The target was large ribosomal subunit protein uL23.

Target sequence: MSAVNAQTKYDEGRLMQVLVAPIVSEKATMIAEKSNSVTFKVLQDATKYEIKAAVELMFKVNVKAVAVLNIKGKTKRFGKSVGRRDNLRKAYVTLQAGQELNLGGESA

Starting minibinder: PSPRELRRTARRYRRIARRLKRILKRYGSKFTEQERKRIENFADLLERLAEKLEKGEEGPASDPAIKFMDWLYREYLKLIRRRINQ

Predicted structure:
């Protein structure tokens, strides 16, 4: 068993950087409804442990699990040169039963 | 981010935190206990981040951090507006 609550492991300034943006899509919405999971864009070097701590810090919830996925950026052209989009790192954050990230509104 | 941007961001975070705490003090009964705790937690977090920025830490003023904090603040404003205007 790891000691997850025995000490302050993470700098709050770092944790505030790891969550870049919420990801809202039809797939992300279905995942949220089926598995109580929220999807975020996160920093390329964020560990799942940093992501868990950041969500718990910012939203005051308990996180059950974090899954991370790296999505390769696709190539695009600018005239006779070629550029590439940045890679995307997504985190699927599953909350403990009975918790959610709603902030009192789900309307647009 | 430049030292000037760090101080500017710190002042913004403190201003938002003060506003949120005033809202809780004046309109606290309009929120559930969970909503009050989350708003208060966000305000307290912003104050701690402002302290870090004032000490020269750049992380809380990075573009990702600022954009996410702006998004989160706007979400809390939607909640607050809904509760106060009921």
């Amino acid at each position: 068993m790891s000691a997850v609550n025995a000490q302050t492991k993470y700098d709050e300034g770092r944790l505030m950087q790891v969550l870049v943006a919420p990801i809202v899509s039809e797939k992300a919405t279905m995942i949220a409804e089926k598995s109580n999971s929220v999807t975020f864009k996160v920093l390329q070097d964020a560990t799942k442990y940093e992501i868990k701590a950041a969500v718990e810090l910012m939203f005051k919830v308990n996180v059950k699990a974090v899954a991370v996925l790296n999505i390769k950026g696709k190539t695009k052209r600018f005239g006779k040169s070629v550029g590439r989009r940045d890679n995307l790192r997504k985190a699927y954050v599953t909350l403990q039963a009975g918790q959610e990230l709603n902030l009192g509104g789900e309307s647009a | 981010p430049s030292p000037r941007e760090l101080r500017r961001t710190a002042r913004r975070y403190r201003r938002i935190a003060r506003r949120l705490k005033r809202i809780l003090k004046r309109y606290g009964s309009k929120f559930t206990e969970q909503e009050r705790k989350r708003i208060e937690n966000f305000a307290d977090l912003l104050e701690r981040l402002a302290e870090k920025l004032e000490k020269g830490e750049e992380g809380p003023a990075s573009d990702p951090a600022i954009k996410f904090m702006d998004w989160l603040y706007r979400e809390y404003l939607k909640l607050i507006r809904r509760r106060i205007n009921q």

All structures and binding effects described here were predicted by a model, and experiments might show something different.

The first step put phenylalanine in place of Leu49, in the binder's second helix, and the variant ranked worse. Leucine had rested against the target's Met16, whereas the variant could not be placed reliably on the target. An aromatic ring may have been too bulky here, and leucine stayed.

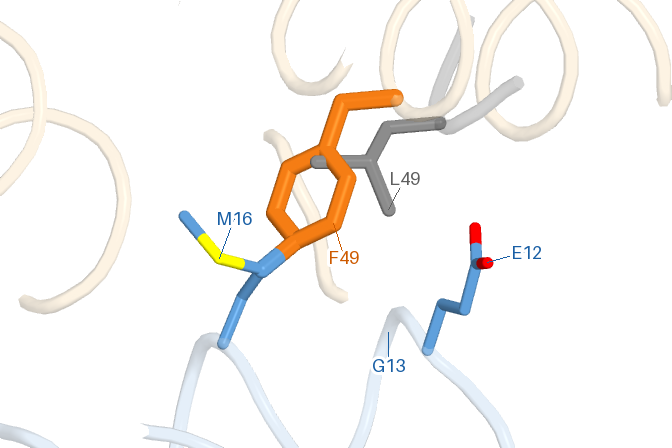
Phenylalanine in place of Leu49 near target Glu12, Gly13 and Met16, with the old side chain gray, the new one orange and target residues blue. Each close-up shows one of several predicted models, with close polar atoms joined by dashes; a bond that most other predictions lack is treated as absent in the text.

Isoleucine in place of Leu45, a turn earlier in that helix, was predicted to boost binding. It kept leucine's contacts with target Leu57 and Met58 and also reached Met16, suggesting that the β-branched shape suited this nonpolar patch. Elsewhere, binder Arg82 gained a salt bridge to target Glu106, while Arg48 and Phe68 stopped packing against target Glu12 and Pro22, respectively. This variant became the parent sequence for the next step.

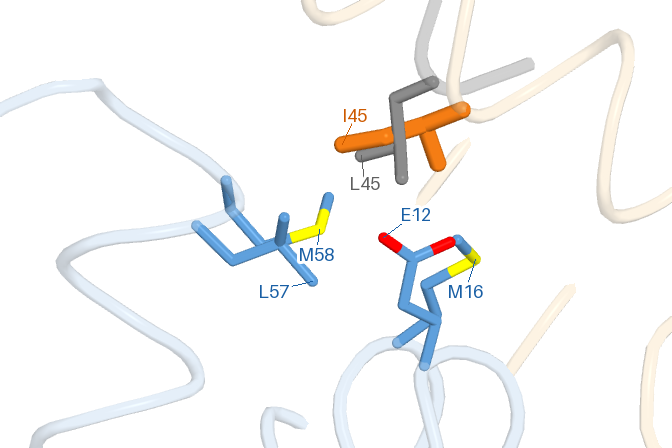
Isoleucine in place of Leu45, with target Glu12, Met16, Leu57 and Met58.

With tryptophan in place of Pro64, early in the third helix, the design ranked far worse. Proline had only grazed target Val20, and the variant had no dependable bound arrangement. The large indole may have lacked room, or proline may have helped shape the start of the helix. The mutation was dropped.

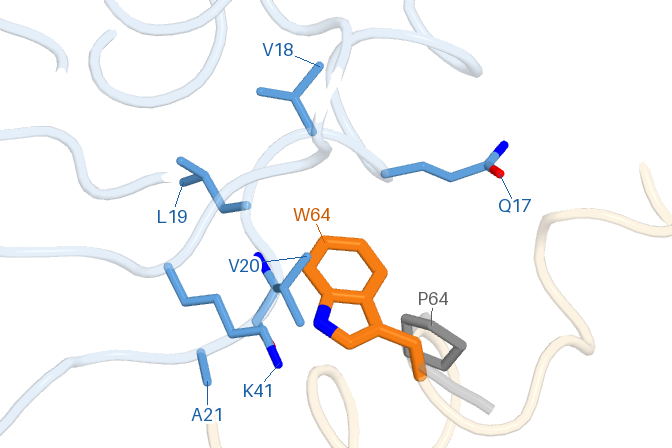
Tryptophan in place of Pro64, overlaid on the parent's pose near target Gln17 to Ala21 and Lys41.

Leucine in place of Arg38, in the second helix, was expected to give a weaker binder. Arginine had touched target Phe59 and hydrogen-bonded to the backbone of Phe59 and Glu100. Leucine lay against target Phe59, Lys60 and Asn102, but this packing apparently could not make up for the lost hydrogen bonds. Arginine was retained.

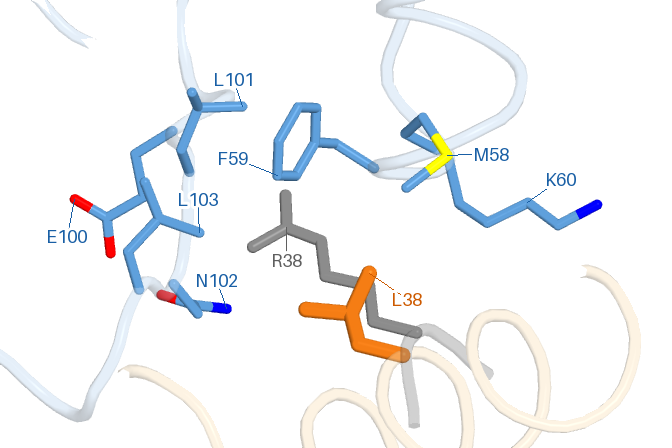
Leucine in place of Arg38, with target Phe59, Lys60, Glu100 and Asn102.

Tyrosine in place of Trp71, in the third helix, ranked far worse and was set aside. Tryptophan had leaned on target Pro22; with tyrosine, the binder's placement became uncertain. Aromatic faces pair well with proline rings, but a smaller aromatic seemed insufficient here.

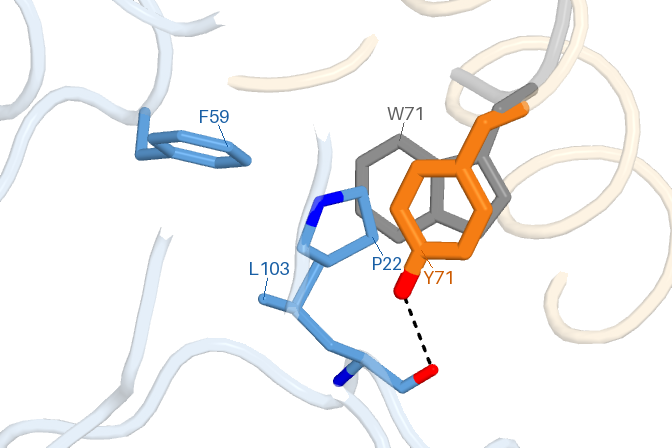
Tyrosine in place of Trp71, with target Pro22, Phe59 and Leu103.

Leucine in place of Glu58, in the loop between the binder's second and third helices, ranked better. Glutamate had made no lasting contact, whereas leucine settled against target Gly13, where the lack of a side chain allows a close approach. Binder Arg48, Lys52 and Ala61 gained packing against target Glu12, Met16 and Gln17, respectively, though Ile45 left target Met16 and Lys52 lost its salt bridge to target Asp11. Removing a negative charge near an acidic stretch of the target may also have helped. The mutation joined the parent sequence.

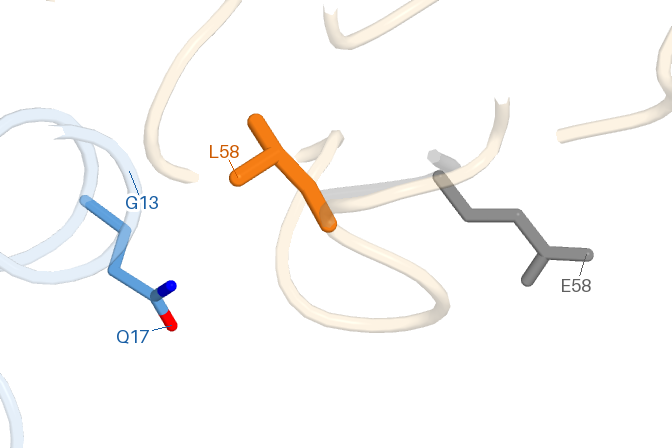
Leucine in place of Glu58 near target Gly13 and Gln17, with the earlier binder overlaid on the new pose.

The next step combined methionine in place of Ile45 with histidine in place of Arg48, and was predicted to diminish binding greatly. From the second helix, isoleucine had contacted target Leu57 and Met58, and arginine had formed a salt bridge with target Glu12. No trustworthy complex emerged for the variant, which was discarded. Histidine is shorter than arginine and mostly neutral, and methionine is more flexible than isoleucine, so either could have been responsible.

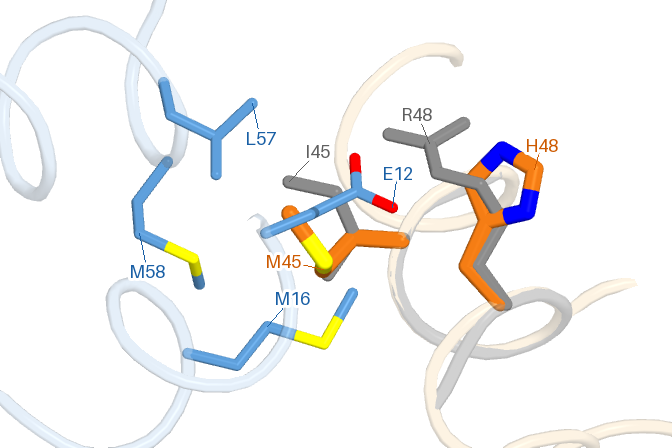
Methionine in place of Ile45 and histidine in place of Arg48, overlaid on the parent's pose with target Glu12, Met16, Leu57 and Met58.

A design with isoleucine in place of Trp71 was expected to be a much weaker binder. Isoleucine still touched target Pro22, but the binder shifted: its Phe68 also met that proline, and its Lys52 left target Glu12. Nonpolar contact alone apparently could not replace the broad indole, so tryptophan remained.

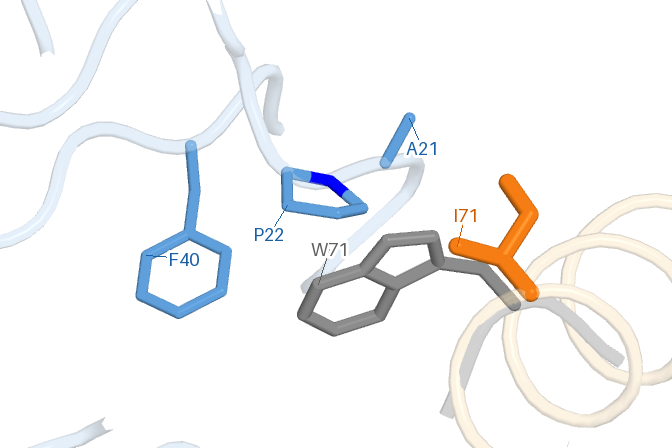
Isoleucine in place of Trp71, with target Ala21, Pro22 and Phe40.

Lysine in place of Arg82, late in the third helix, ranked about the same and was not adopted. Arginine had lain against target Gly104 and hydrogen-bonded to its backbone, while lysine merely brushed target Glu106. That hydrogen bond seemed to contribute little.

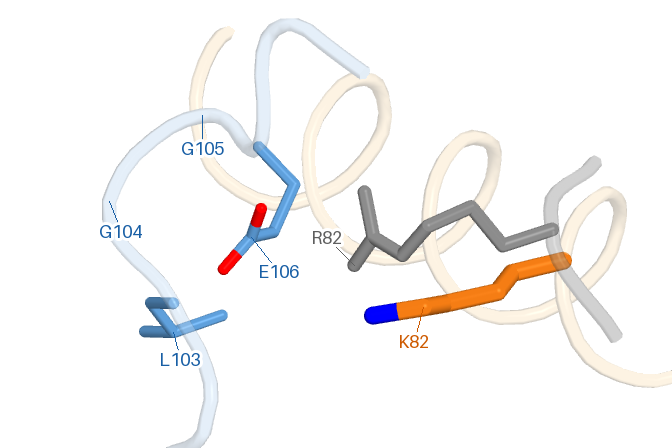
Lysine in place of Arg82, with target Leu103 to Glu106.

Tyrosine in place of Arg82 left predicted binding essentially unchanged. The ring met target Gly105 instead of Gly104, and binder Lys78 and Leu79 picked up contacts with target Gly104 and Gly105, respectively. This glycine-rich end of the target may be flexible enough to accommodate different partners. The parent sequence kept arginine.

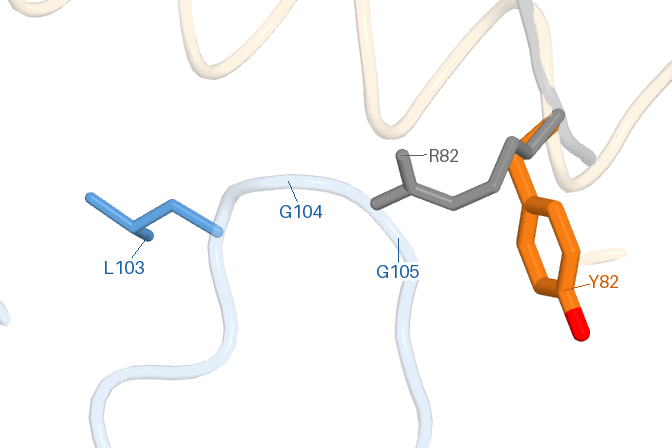
Tyrosine in place of Arg82, with target Leu103, Gly104 and Gly105.

Serine in place of Arg38, together with leucine in place of Trp71, ranked far worse. Serine scarcely reached target Phe59 and lacked arginine's backbone hydrogen bonds, while leucine lost hold of target Pro22. Binder Phe68 moved onto that proline, and Met69 lost target Met16. Both shorter side chains plausibly did harm, though their shares could not be separated, and neither was kept.

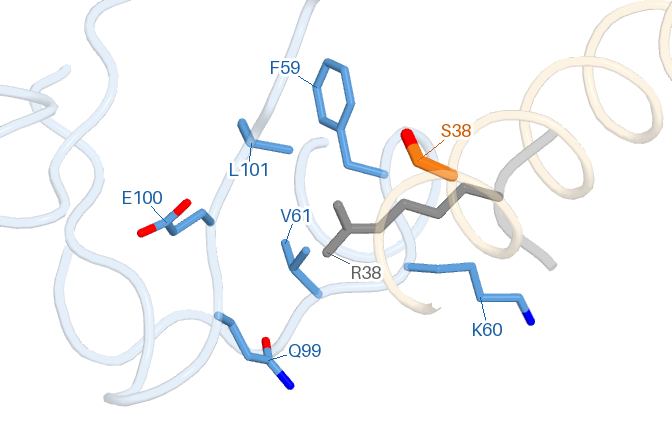
Serine in place of Arg38, with target Phe59 to Val61 and Gln99 to Leu101.

Glutamine in place of Arg38, together with valine in place of Ser62, was predicted to boost binding. Glutamine preserved the hydrogen bonds to the backbone of target Phe59 and Glu100 and also bonded to Asn102, suggesting that polar reach mattered more than charge. At the start of the third helix, where serine had had no steady partner, the backbone of Val62 hydrogen-bonded to target Gln17. Binder Glu35, Ile45 and Phe68 gained contacts with target Asn102, Met16 and Pro22, respectively. Neither mutation could be credited alone, and both entered the parent sequence.

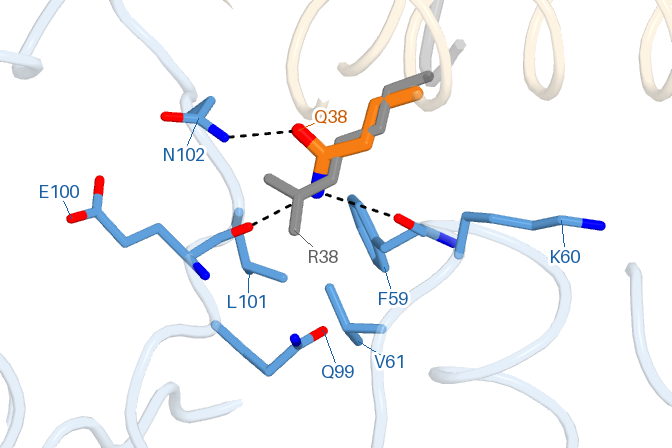
Glutamine in place of Arg38, with target Phe59 to Val61 and Gln99 to Asn102.

With proline in place of Ala61, in the binder's loop, the ranking hardly moved. The backbone hydrogen bond to target Gln17 survived, while packing switched from Gln17 to target Leu43. Binder Gly59 also took over Val62's backbone bond to that glutamine. These exchanges seemed to balance, and alanine stayed.

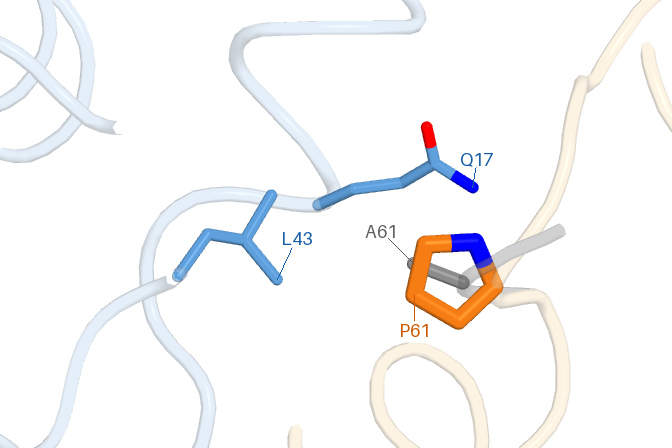
Proline in place of Ala61, with target Gln17 and Leu43.

Pairing arginine in place of Ile45 with leucine in place of Tyr76 gave a design expected to be a far weaker binder. Isoleucine had sat among target Met16, Leu57 and Met58, and tyrosine, in the third helix, against target Leu103. The variant could not be positioned with confidence and was rejected. Burying a charge in a nonpolar patch was a plausible cause, but losing the aromatic ring could also have mattered.

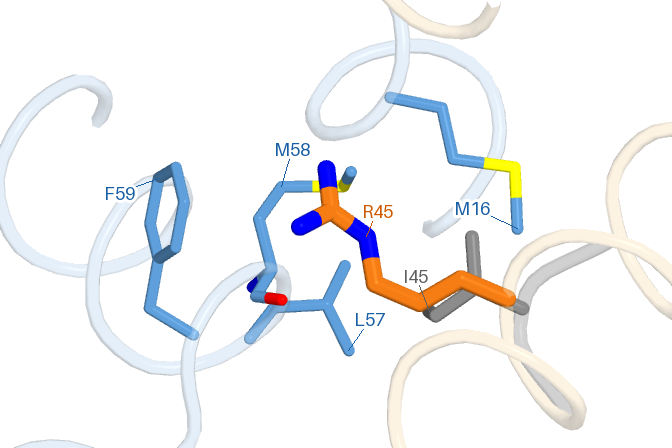
Arginine in place of Ile45, overlaid on the parent's pose with target Met16, Leu57, Met58 and Phe59.

Valine in place of Lys37, in the second helix, ranked about level with the parent sequence. Lysine had lacked a steady contact; valine touched target Lys60, but binder Lys52 lost target Glu12 and Val62 lost its bond to target Gln17. The added packing brought no evident net gain and was not carried forward.

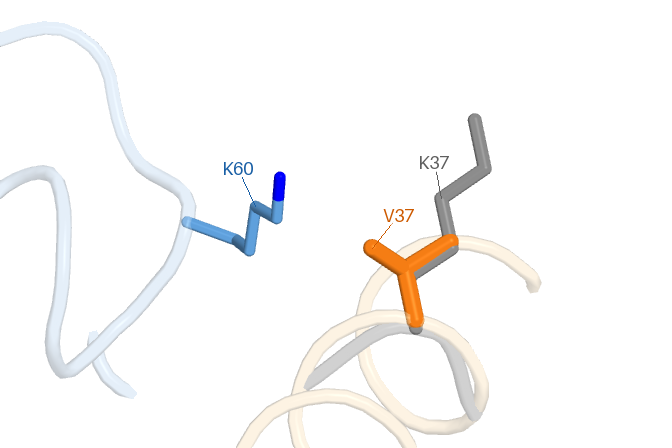
Valine in place of Lys37, with target Lys60.

Valine in place of Thr9, in the first helix, was predicted to make little difference to binding. Neither residue engaged the target steadily, which fitted the outcome, although binder Ala61 gained a contact with target Leu43. Threonine was kept.

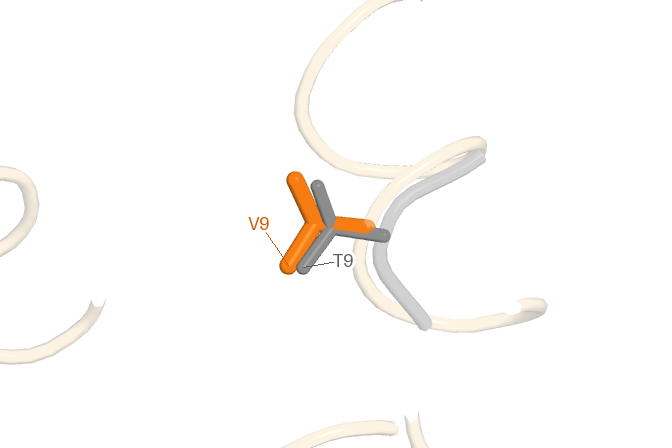
Valine in place of Thr9, with no target residue near enough to be drawn.

Histidine in place of Met69, in the third helix, ranked about the same and was not taken up. Both side chains lay against target Met16 and Met58, so the site appeared to tolerate a more polar residue that preserved the packing.

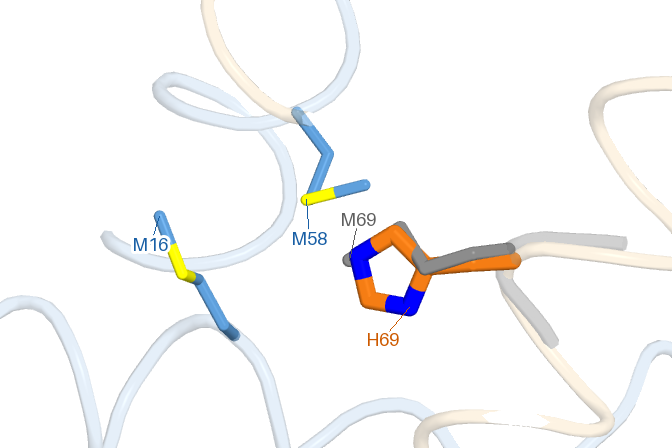
Histidine in place of Met69, with target Met16 and Met58.

The best design overall carried Gln38, Ile45, Leu58 and Val62. It ranked far better than the starting minibinder, and its interface was predicted with confidence.

Final sequence: PSPRELRRTARRYRRIARRLKRILKRYGSKFTEQERKQIENFADILERLAEKLEKGELGPAVDPAIKFMDWLYREYLKLIRRRINQ

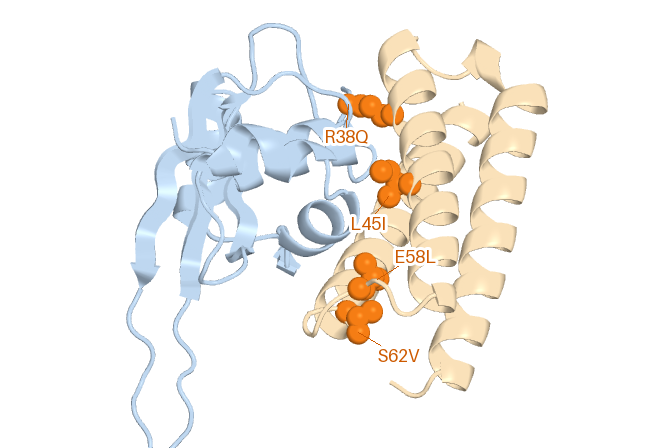
The whole final complex, with the target pale blue, the binder pale orange and side chains that differ from the start as orange spheres.

Against this target, the predictions favored a closely fitted nonpolar face on the binder's second and third helices. They preferred isoleucine at position 45 against target Met16, Leu57 and Met58, leucine at 49 against Met16, and tryptophan at 71 over target Pro22. A leucine at loop position 58 extended this face to target Gly13 and Gln17. Binder Phe68 covered target Leu19 to Pro22 and Phe40, while Leu72 and Tyr76 met target Phe59 and Leu103, though none of these was varied alone.

Around that face, the predictions favored a long hydrogen-bond donor at binder position 38, such as glutamine, to reach the backbone of target Phe59 and Glu100. The best design also kept Asn41 bonded to the backbone of target Leu57 and Met58, and Arg48 paired with target Glu12, while its own backbone at 61 and 62 engaged target Gln17. The mutations tried at binder positions 9, 37, 61, 69 and 82 mattered little. The predictions argued against bulky aromatics at 49 or 64, smaller residues at 71, a nonpolar residue at 38 and, less certainly, a charge at 45 or the loss of Arg48.